An arginine stands on a strand of Giardia Cia2, with a tyrosine and several nonpolar residues close by. This patch and the helices beside it form the site for our binder, a three-helix miniprotein of 67 residues. Every structure and outcome here comes from computation, and none has been confirmed by experiment.

The target sequence: MAPHAPYTAGPFFNRGRPEDYEPITPEEVFDIIRSVRDPEHMNMTLEDLRVVNLNDITVMDEQGLVRVVYTPTTPTCSLGSIIGLSLKIKLDRCLPRRFCSVVYCKDGTHENAISLNKQINDKERALAALTNKNIASVVNTAIRI

The starting binder: SEEREFLDRQSAMVKAMVEWARANGLKLSDDMSDADIMNSVQDFLAANKGNPKIQQHFRDAMAEARQ

Folding the sequences together gives this model.
């Protein structure tokens, strides 16, 4: 029996099985986000820079909930919110539609972590950022499909 | 836009989650962001993973927002 096409990085195409019947794991979420590029270092991935780590991913598959905690490269990273926004957009494009995600800058790793966590997960702020052509271009380049 | 549709769906799910949290007695303060509330809900559900009634009640509450 030939295997169905697996979940992979990049555009997902699910042949022959409904996405709702296969549990999503933290390893699969990590595979989705590990290749996202750092907007300050577009030749490096968030995995390379240890911005995202498997142990900082929580998945509650039956509840459709994902939490990704990330660590900026420095406590003063000026593009910390763009990193978070890139992670949220990548997750939405690659996970089944039933999932609700939170992307959270790890406490104590950024001087403005509280503000970043409001910005990343606030619909009004996220929408405003994505309607800016320059920001949208950076995000789309970082998550490259 | 695709991004707008995504954000609208996420916002609807977050609103349903906040309503569920308040109805089930989770202690939420006025200064909590949506991310803080989502973290609290996830932590509560994890602490109650052995209670299938709580888990199903949450899924039922979220069902409309997920359509």
């Amino acid at each position: 029996m030939a295997p169905h096409a697996p979940y992979t990085a990049g555009p997902f195409f699910n042949r022959g099985r409904p996405e709702d019947y296969e549990p999503i794991t933290p390893e699969e979420v990590f595979d989705i986000i590990r290749s996202v590029r750092d907007p300050e270092h577009m030749n490096m991935t968030l995995e390379d820079l240890r911005v995202v780590n498997l142990n900082d991913i929580t998945v509650m598959d039956e509840q459709g909930l994902v939490r990704v905690v990330y660590t900026p490269t420095t406590p003063t990273c000026s593009l910390g919110s763009i990193i978070g926004l890139s992670l949220k957009i990548k997750l939405d494009r690659c996970l089944p539609r039933r999932f609700c995600s939170v992307v959270y800058c790890k406490d104590g790793t950024h001087e403005n972590a509280i503000s970043l966590n409001k910005q990343i997960n606030d619909k009004e702020r996220a929408l405003a950022a994505l309607t800016n052509k320059n920001i949208a271009s950076v995000v789309n380049t970082a998550i490259r499909i | 836009s695709e991004e707008r549709e995504f954000l609208d769906r996420q916002s609807a799910m977050v609103k349903a989650m906040v309503e569920w949290a308040r109805a089930n007695g989770l202690k939420l303060s006025d200064d909590m962001s949506d991310a803080d509330i989502m973290n609290s809900v996830q932590d509560f559900l994890a602490a109650n993973k052995g209670n299938p009634k709580i888990q199903q009640h949450f899924r039922d509450a979220m069902a409309e927002a997920r359509q």

The binder's first helix runs past target Ile89, Asp92 and Leu127. Its second faces that arginine, Arg67, along with Tyr104, and its third reaches target Glu62 and Gln63. Each candidate mutates the working design, the best binder so far, and is compared with it.

Would glutamine 42 to lysine count as affinity maturation in the prediction? No, predicted affinity erodes sharply. Binder Gln42, in the second helix, rests on target Met60 and Leu65, whereas the lysine candidate has no reliable placement. A positive charge probably suits neither this nonpolar patch nor the nearby target Arg67.

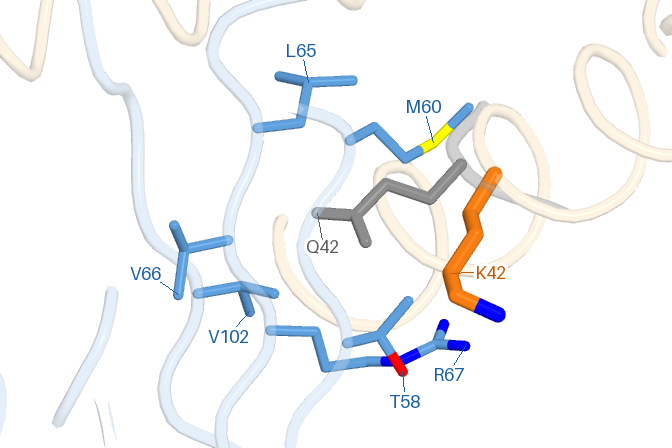
Glutamine 42 to lysine, overlaid on the earlier pose near Met60, Leu65 and Arg67, with the old side chain gray, the new one orange and target residues blue. Each close-up shows one of several predicted models, with close polar atoms joined by dashes; some don't hold up in repeat predictions, and the text doesn't count them.

Does leucine 7 to methionine compromise predicted binding? No, it stays intact. This first-helix position keeps its contacts with target Ala126 and Leu127 and adds Lys123, while binder Phe6 loses target Ile89. One flexible nonpolar chain seems as good as the other, and we keep leucine.

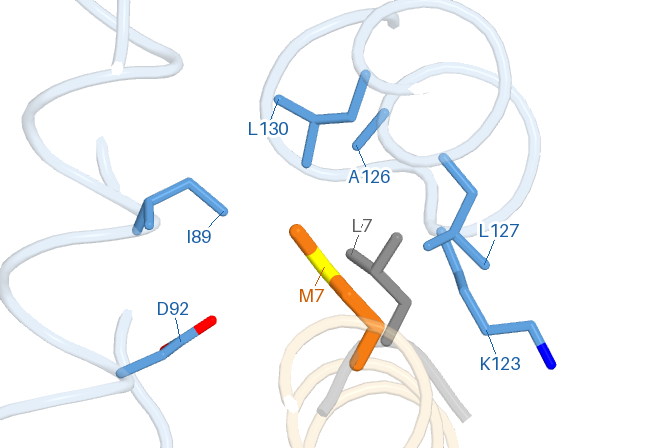
Leucine 7 to methionine beside target Lys123, Ala126 and Leu127.

What verdict describes predicted binding after methionine 13 to tyrosine, glutamine 55 to leucine, phenylalanine 58 to methionine and arginine 59 to tyrosine? Decline, and a steep one. Binder Met13 originally lies against target Phe99 and Cys100, while the other three engage target Glu62, Gln63 and Leu65. The candidate cannot be placed with confidence, so we cannot single out a cause.

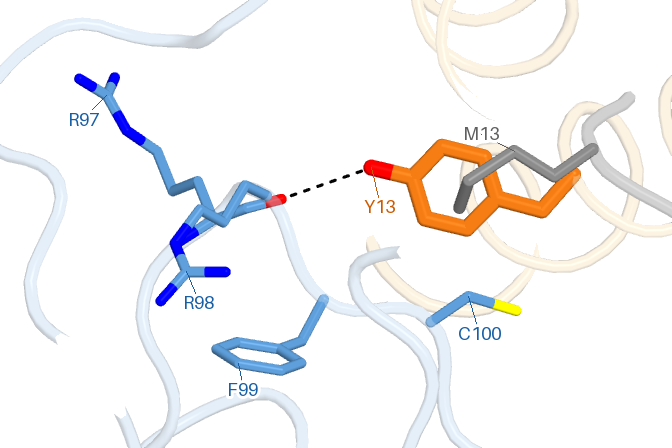
Methionine 13 to tyrosine near target Phe99 and Cys100.

Is arginine 9 to glutamate expected to mature affinity? No, predicted affinity falls. Binder Arg9 pairs with target Asp92 but sits near the like-charged Arg97. Glutamate pairs with Arg97 instead, and binder Glu5 loses its own salt bridge there. Placing an acid near both Asp92 and Glu5 may cost more than the new pairing returns.

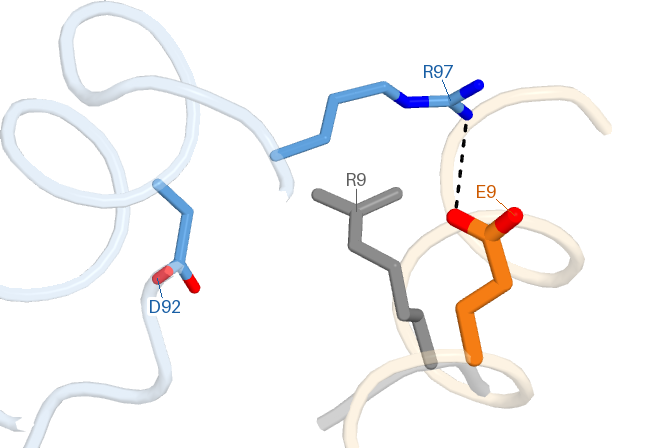
Arginine 9 to glutamate with target Asp92 and Arg97.

Does glutamate 3 to tyrosine weaken modelled binding? It doesn't; it strengthens it. At the start of the first helix, glutamate pairs with target Arg93 and touches Leu130. Tyrosine gives up the salt bridge, packs against both Ile89 and Leu130, and hydrogen-bonds to Asn140. A ring with a polar tip seems well matched to this nonpolar patch and its polar rim. Tyr3 enters the working design.

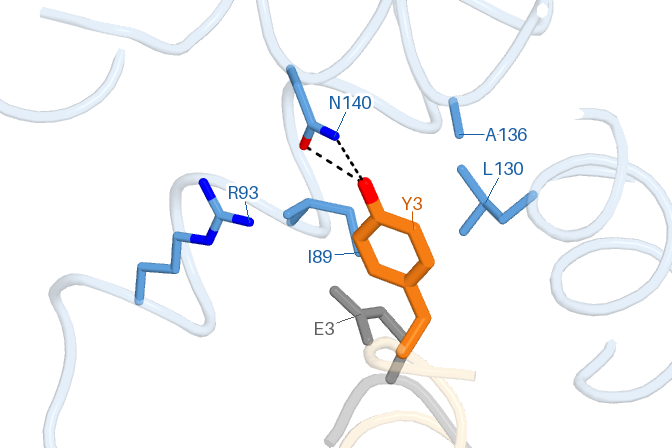
Glutamate 3 to tyrosine among target Ile89, Arg93, Leu130 and Asn140.

What is the predicted effect of glutamate 2 to glutamine, tyrosine 3 to methionine, glutamine 55 to histidine and glutamine 67 to methionine? Decline. Binder Met3 keeps the nonpolar packing but lacks the bond to target Asn140, and Gln2 lets go of target Arg93 and Asn140. Binder His55 still bonds to target Gln63, and position 67 makes no lasting contact either way. The polar losses are plausible causes, though neither is isolated.

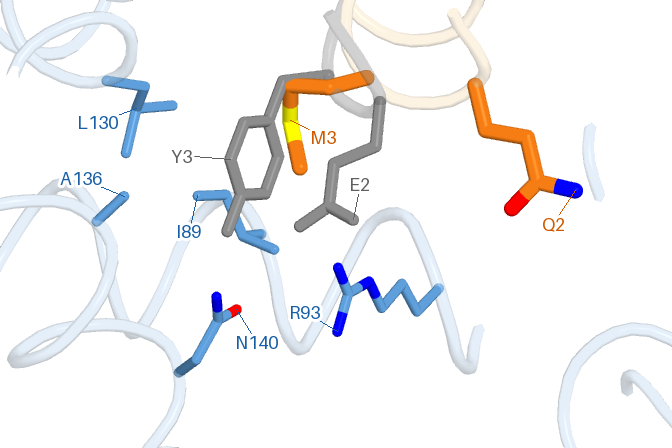
Tyrosine 3 to methionine and glutamate 2 to glutamine near target Ile89, Arg93 and Asn140.

Would phenylalanine 6 to tyrosine with phenylalanine 58 to leucine mature affinity in the model? No, predicted affinity stays flat. Binder Phe6 lies against target Lys88, Ile89 and Asp92, whereas tyrosine only grazes Asp92. Binder Leu58 keeps target Gln63 but loses Leu65. New packing by binder Val14 and Met17 may compensate.

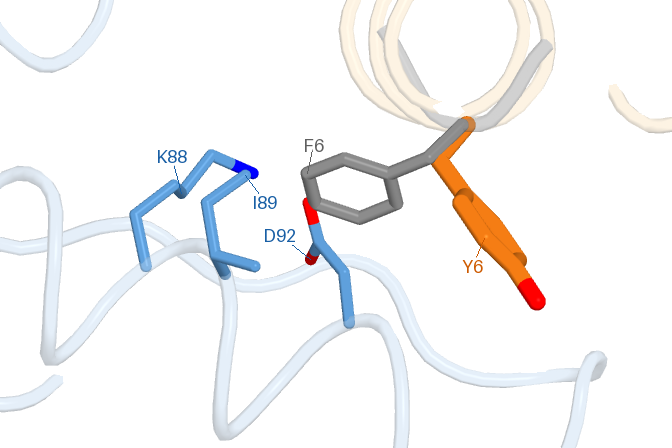
Phenylalanine 6 to tyrosine beside target Lys88, Ile89 and Asp92.

Is predicted binding compromised by glutamate 5 to methionine, leucine 7 to tyrosine, glutamine 42 to methionine and leucine 45 to glutamine? No, it holds about level. Binder Tyr7 reaches farther, bonding to the backbone of target Ile120, and Met42 spreads across the strand surface from Thr58 to Arg67. Binder Gln45 adds target Gln63, while position 5 stays out of steady contact. A few contacts vanish elsewhere, and the broader footprint brings no gain.

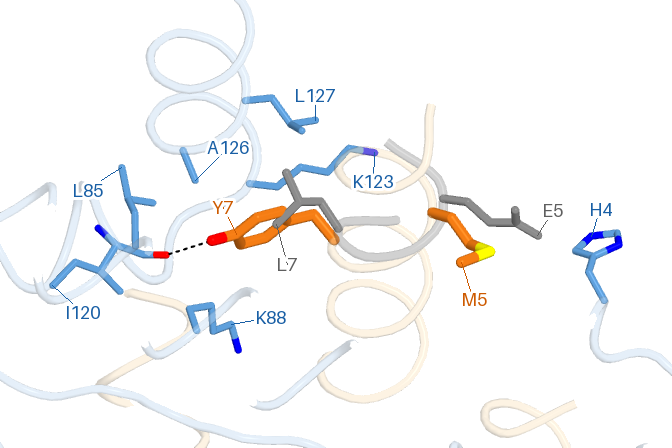
Leucine 7 to tyrosine and glutamate 5 to methionine, with target Lys88, Ile120, Lys123 and Leu127.

Which word sums up the prediction for serine 11 to glycine, serine 33 to arginine, aspartate 34 to glutamate and arginine 66 to lysine? Decline, by a wide margin. Binder Arg66 bonds to the backbone of target Gln63, Gly64 and Arg98, but lysine, lacking arginine's branched donor group, holds only Arg98. Binder Gly11 loses target Lys123 and may loosen its helix. Binder Arg33 trades target Lys118 for a salt bridge to Asp107, and Glu34 merely brushes target Asn121. The damage may be shared.

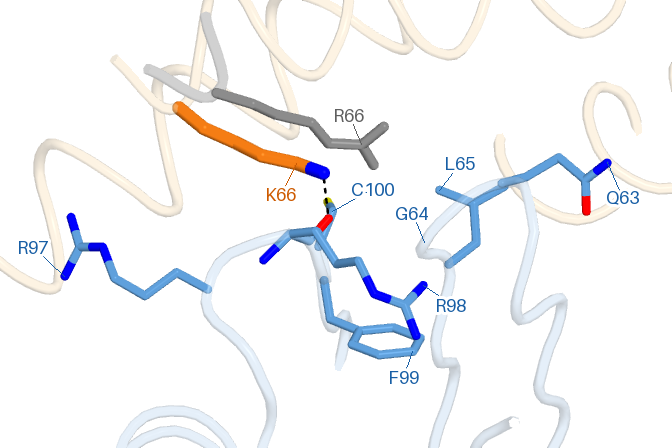
Arginine 66 to lysine near target Gln63, Gly64 and Arg98.

Do serine 33 to tryptophan, asparagine 39 to glutamate, phenylalanine 58 to leucine and arginine 59 to serine mature predicted affinity? No, they erode it severely, and no dependable pose emerges. The original residues contact target Lys118, Arg67, Tyr104, Gln63 and Leu65, and binder Arg59 pairs with target Glu62. Leu58 was tolerated earlier, which points tentatively to the other three.

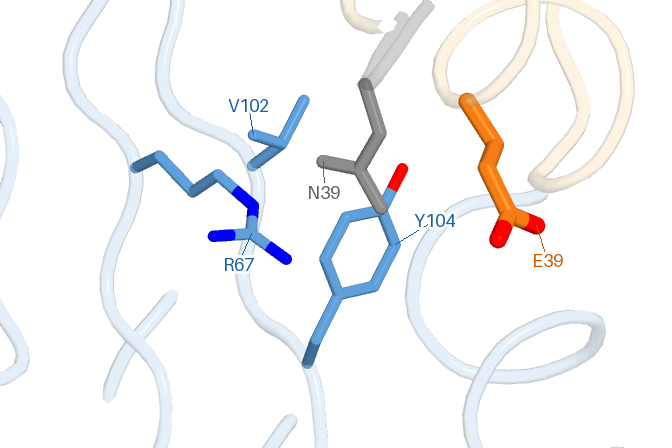
Asparagine 39 to glutamate near target Arg67, Val102 and Tyr104.

Do arginine 4 to glutamate and glutamine 42 to isoleucine harm modelled binding? They don't; they strengthen it. Binder Arg4 sits near the like-charged target Lys123, and glutamate removes that repulsion while resting on Leu127. Binder Ile42 lays a nonpolar chain against target Met60 and Arg67. Both changes make chemical sense, but we cannot divide the credit. The working design takes both.

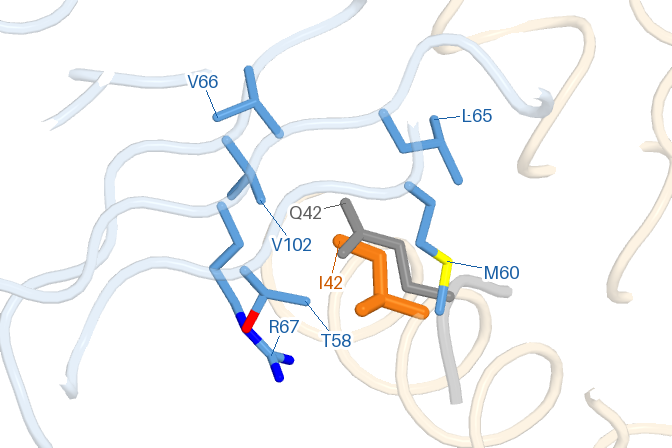
Glutamine 42 to isoleucine beside target Met60, Leu65 and Arg67.

What verdict fits the predicted effect of tyrosine 3 to phenylalanine with leucine 7 to tryptophan? Decline. Binder Phe3 packs as before but has no hydroxyl for target Asn140. The bulky Trp7 leaves target Leu127 and reaches Lys88 and Asn121, while binder Gln10 loses hydrogen bonds to target Phe99 and Ser101. The missing hydroxyl, crowding, or both could be responsible.

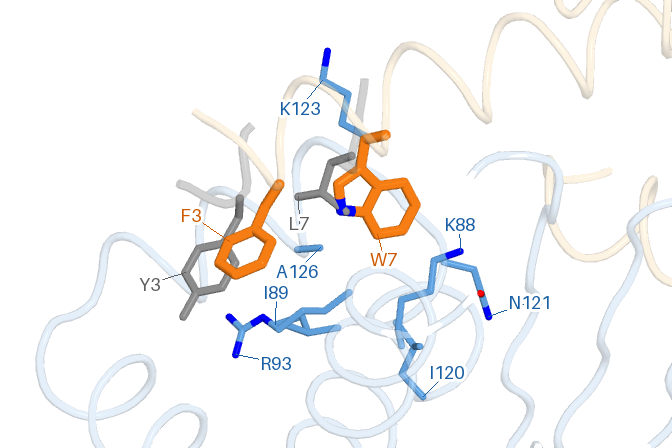
Leucine 7 to tryptophan and tyrosine 3 to phenylalanine among target Lys88, Ile89, Asn121 and Lys123.

Would serine 11 to aspartate with asparagine 39 to methionine be predicted to mature affinity? No, it stays flat in the model. Binder Asp11 hardly reaches target Lys123, despite their opposite charges. Binder Met39 replaces a hydrogen bond to target Arg67 with packing and keeps Tyr104. Meanwhile binder Tyr3 switches its hydrogen bond from target Asn140 to Asp92. We adopt neither mutation here.

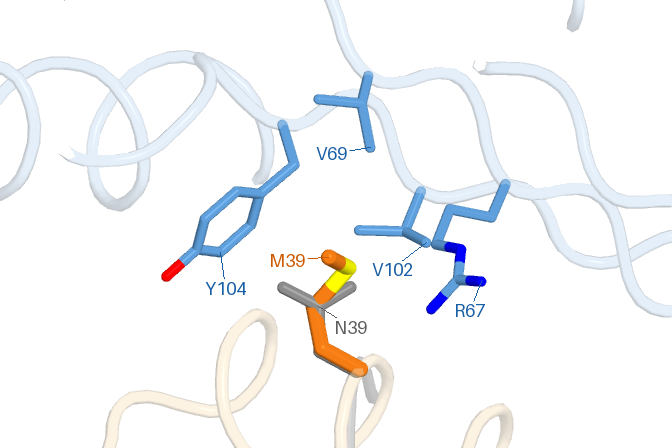
Asparagine 39 to methionine beside target Arg67 and Tyr104.

Is computed binding compromised by phenylalanine 6 to methionine, serine 11 to aspartate, aspartate 34 to asparagine and methionine 38 to glutamine? It isn't; it improves. Binder Gln38 keeps its packing on target Val102 and adds a hydrogen bond to the backbone of Ser101. Binder Asn34 removes a negative charge near target Asp122. Binder Met6 retains target Ile89 and Asp92, and Asp11 rests on target Lys123. The new bond and the relieved repulsion may both help, and all four mutations carry forward.

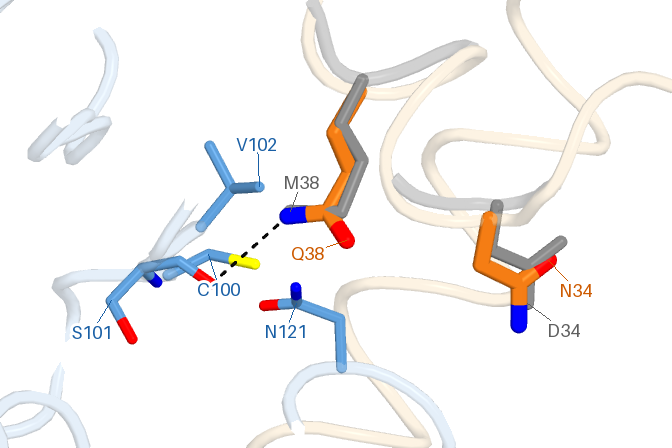
Methionine 38 to glutamine and aspartate 34 to asparagine near target Ser101, Val102 and Asn121.

What is predicted for phenylalanine 58 to threonine with arginine 59 to asparagine? Decline, and a large one. In the third helix, Thr58 loses target Leu65, and Asn59 exchanges the salt bridge to target Glu62 for a hydrogen bond to Gln63. Since Leu58 also lost Leu65 in a candidate that held level, the salt bridge is the stronger suspect, although threonine's poor fit in helices could matter too.

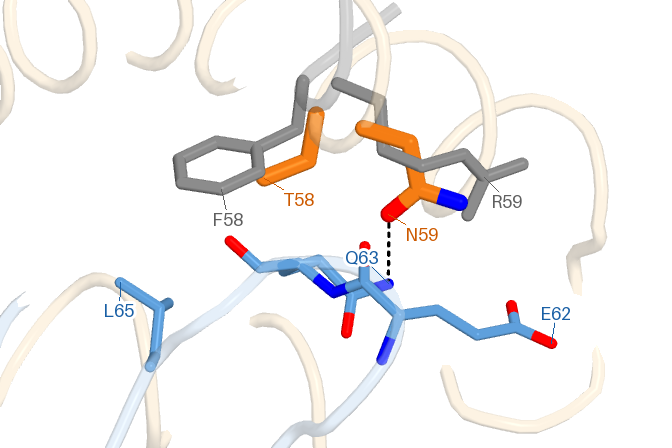
Arginine 59 to asparagine and phenylalanine 58 to threonine with target Glu62, Gln63 and Leu65.

Does asparagine 39 to methionine, on its own, mature modelled affinity? No, it stays about the same. The hydrogen bond to target Arg67 gives way to packing against Arg67 and Val102, with Tyr104 retained. This second-helix position apparently accepts either chemistry, and asparagine stays.

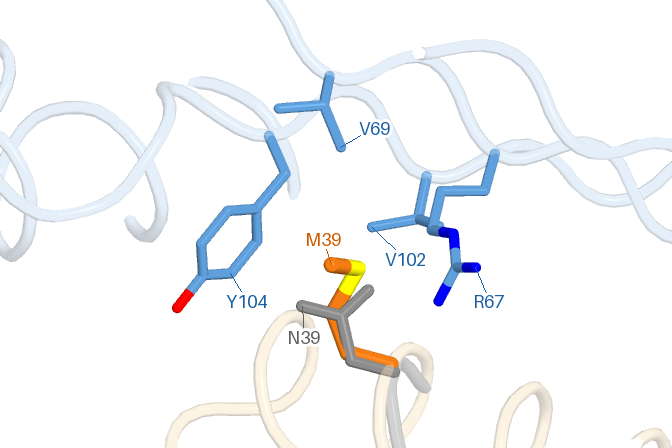
Asparagine 39 to methionine against target Arg67, Val102 and Tyr104.

Does arginine 9 to histidine compromise predicted binding? No, it remains intact. Histidine gives up the salt bridge to target Asp92, but escapes the repulsion from Arg97 and hydrogen-bonds to it instead. So that salt bridge looks replaceable, given a largely neutral substitute. We keep arginine.

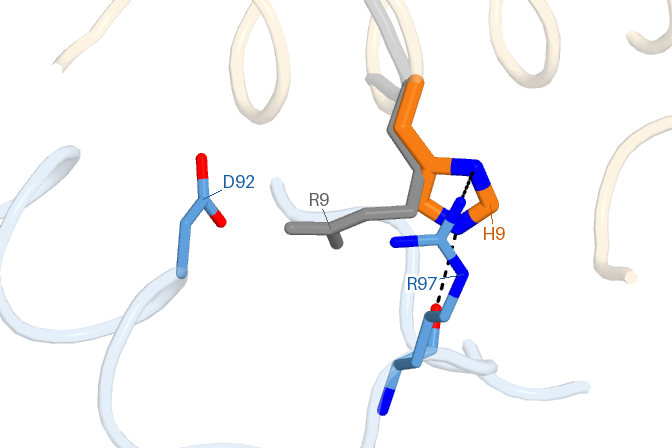
Arginine 9 to histidine with target Asp92 and Arg97.

What word captures predicted binding after serine 1 to phenylalanine, leucine 7 to aspartate, arginine 9 to tryptophan and isoleucine 42 to valine? Decline, a severe one. Binder Asp7 abandons target Ala126 and Leu127, and Trp9 now lies against target Lys88, Ile89, Lys123 and Ala126, suggesting that the first helix has shifted. Binder Tyr3 loses target Ile89 and Asn140. Binder Phe1 finds target Ile143, and Val42 stays on the strand surface. Putting a charge at nonpolar position 7 is one plausible cause among several.

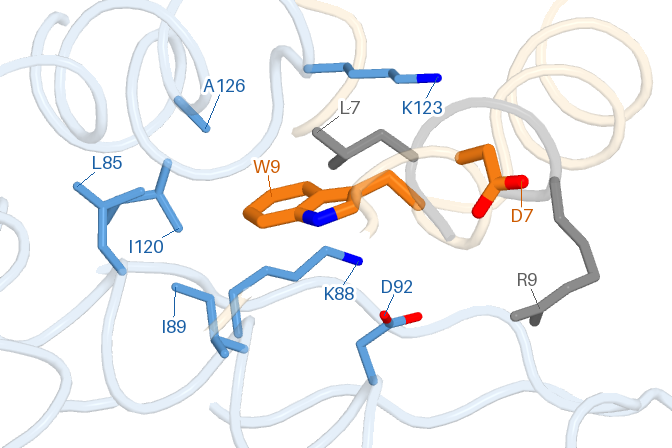
Arginine 9 to tryptophan and leucine 7 to aspartate, with the old binder overlaid on the new pose near target Lys88, Ile89, Lys123 and Ala126.

The best design overall is therefore the working design carrying Tyr3, Glu4, Met6, Asp11, Asn34, Gln38 and Ile42. It has a confidently modelled interface and is predicted to bind far better than the start.

Its sequence: SEYEEMLDRQDAMVKAMVEWARANGLKLSDDMSNADIQNSVIDFLAANKGNPKIQQHFRDAMAEARQ

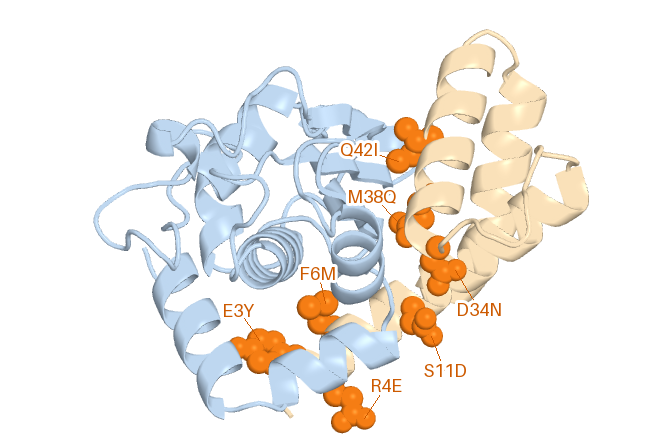
The final complex, with the target pale blue, the binder pale orange and side chains that differ from the start as orange spheres.

So what does this target want? Along the binder's first helix, the predictions favor tyrosine at position 3, with its ring on target Ile89 and Leu130 and its hydroxyl free to find a partner. They favor moderately sized nonpolar chains at 6 and 7, though tyrosine is tolerated at both, and arginine or histidine at 9. Binder Gln10 stays, bonding to the target's backbone.

In and around the second helix, they favor glutamine at 38 for the backbone of target Ser101, asparagine or methionine at 39, and an uncharged chain such as isoleucine at 42. In the third, they favor keeping a large nonpolar residue at 58, Arg59 for target Glu62, and Arg66 for its backbone bonds, although these were only changed alongside other mutations.

The clearest things to avoid are lysine at 42 and glutamate at 9. Less certainly, the predictions discourage tryptophan or aspartate at 7, and like charges facing target Lys123 or Asp122.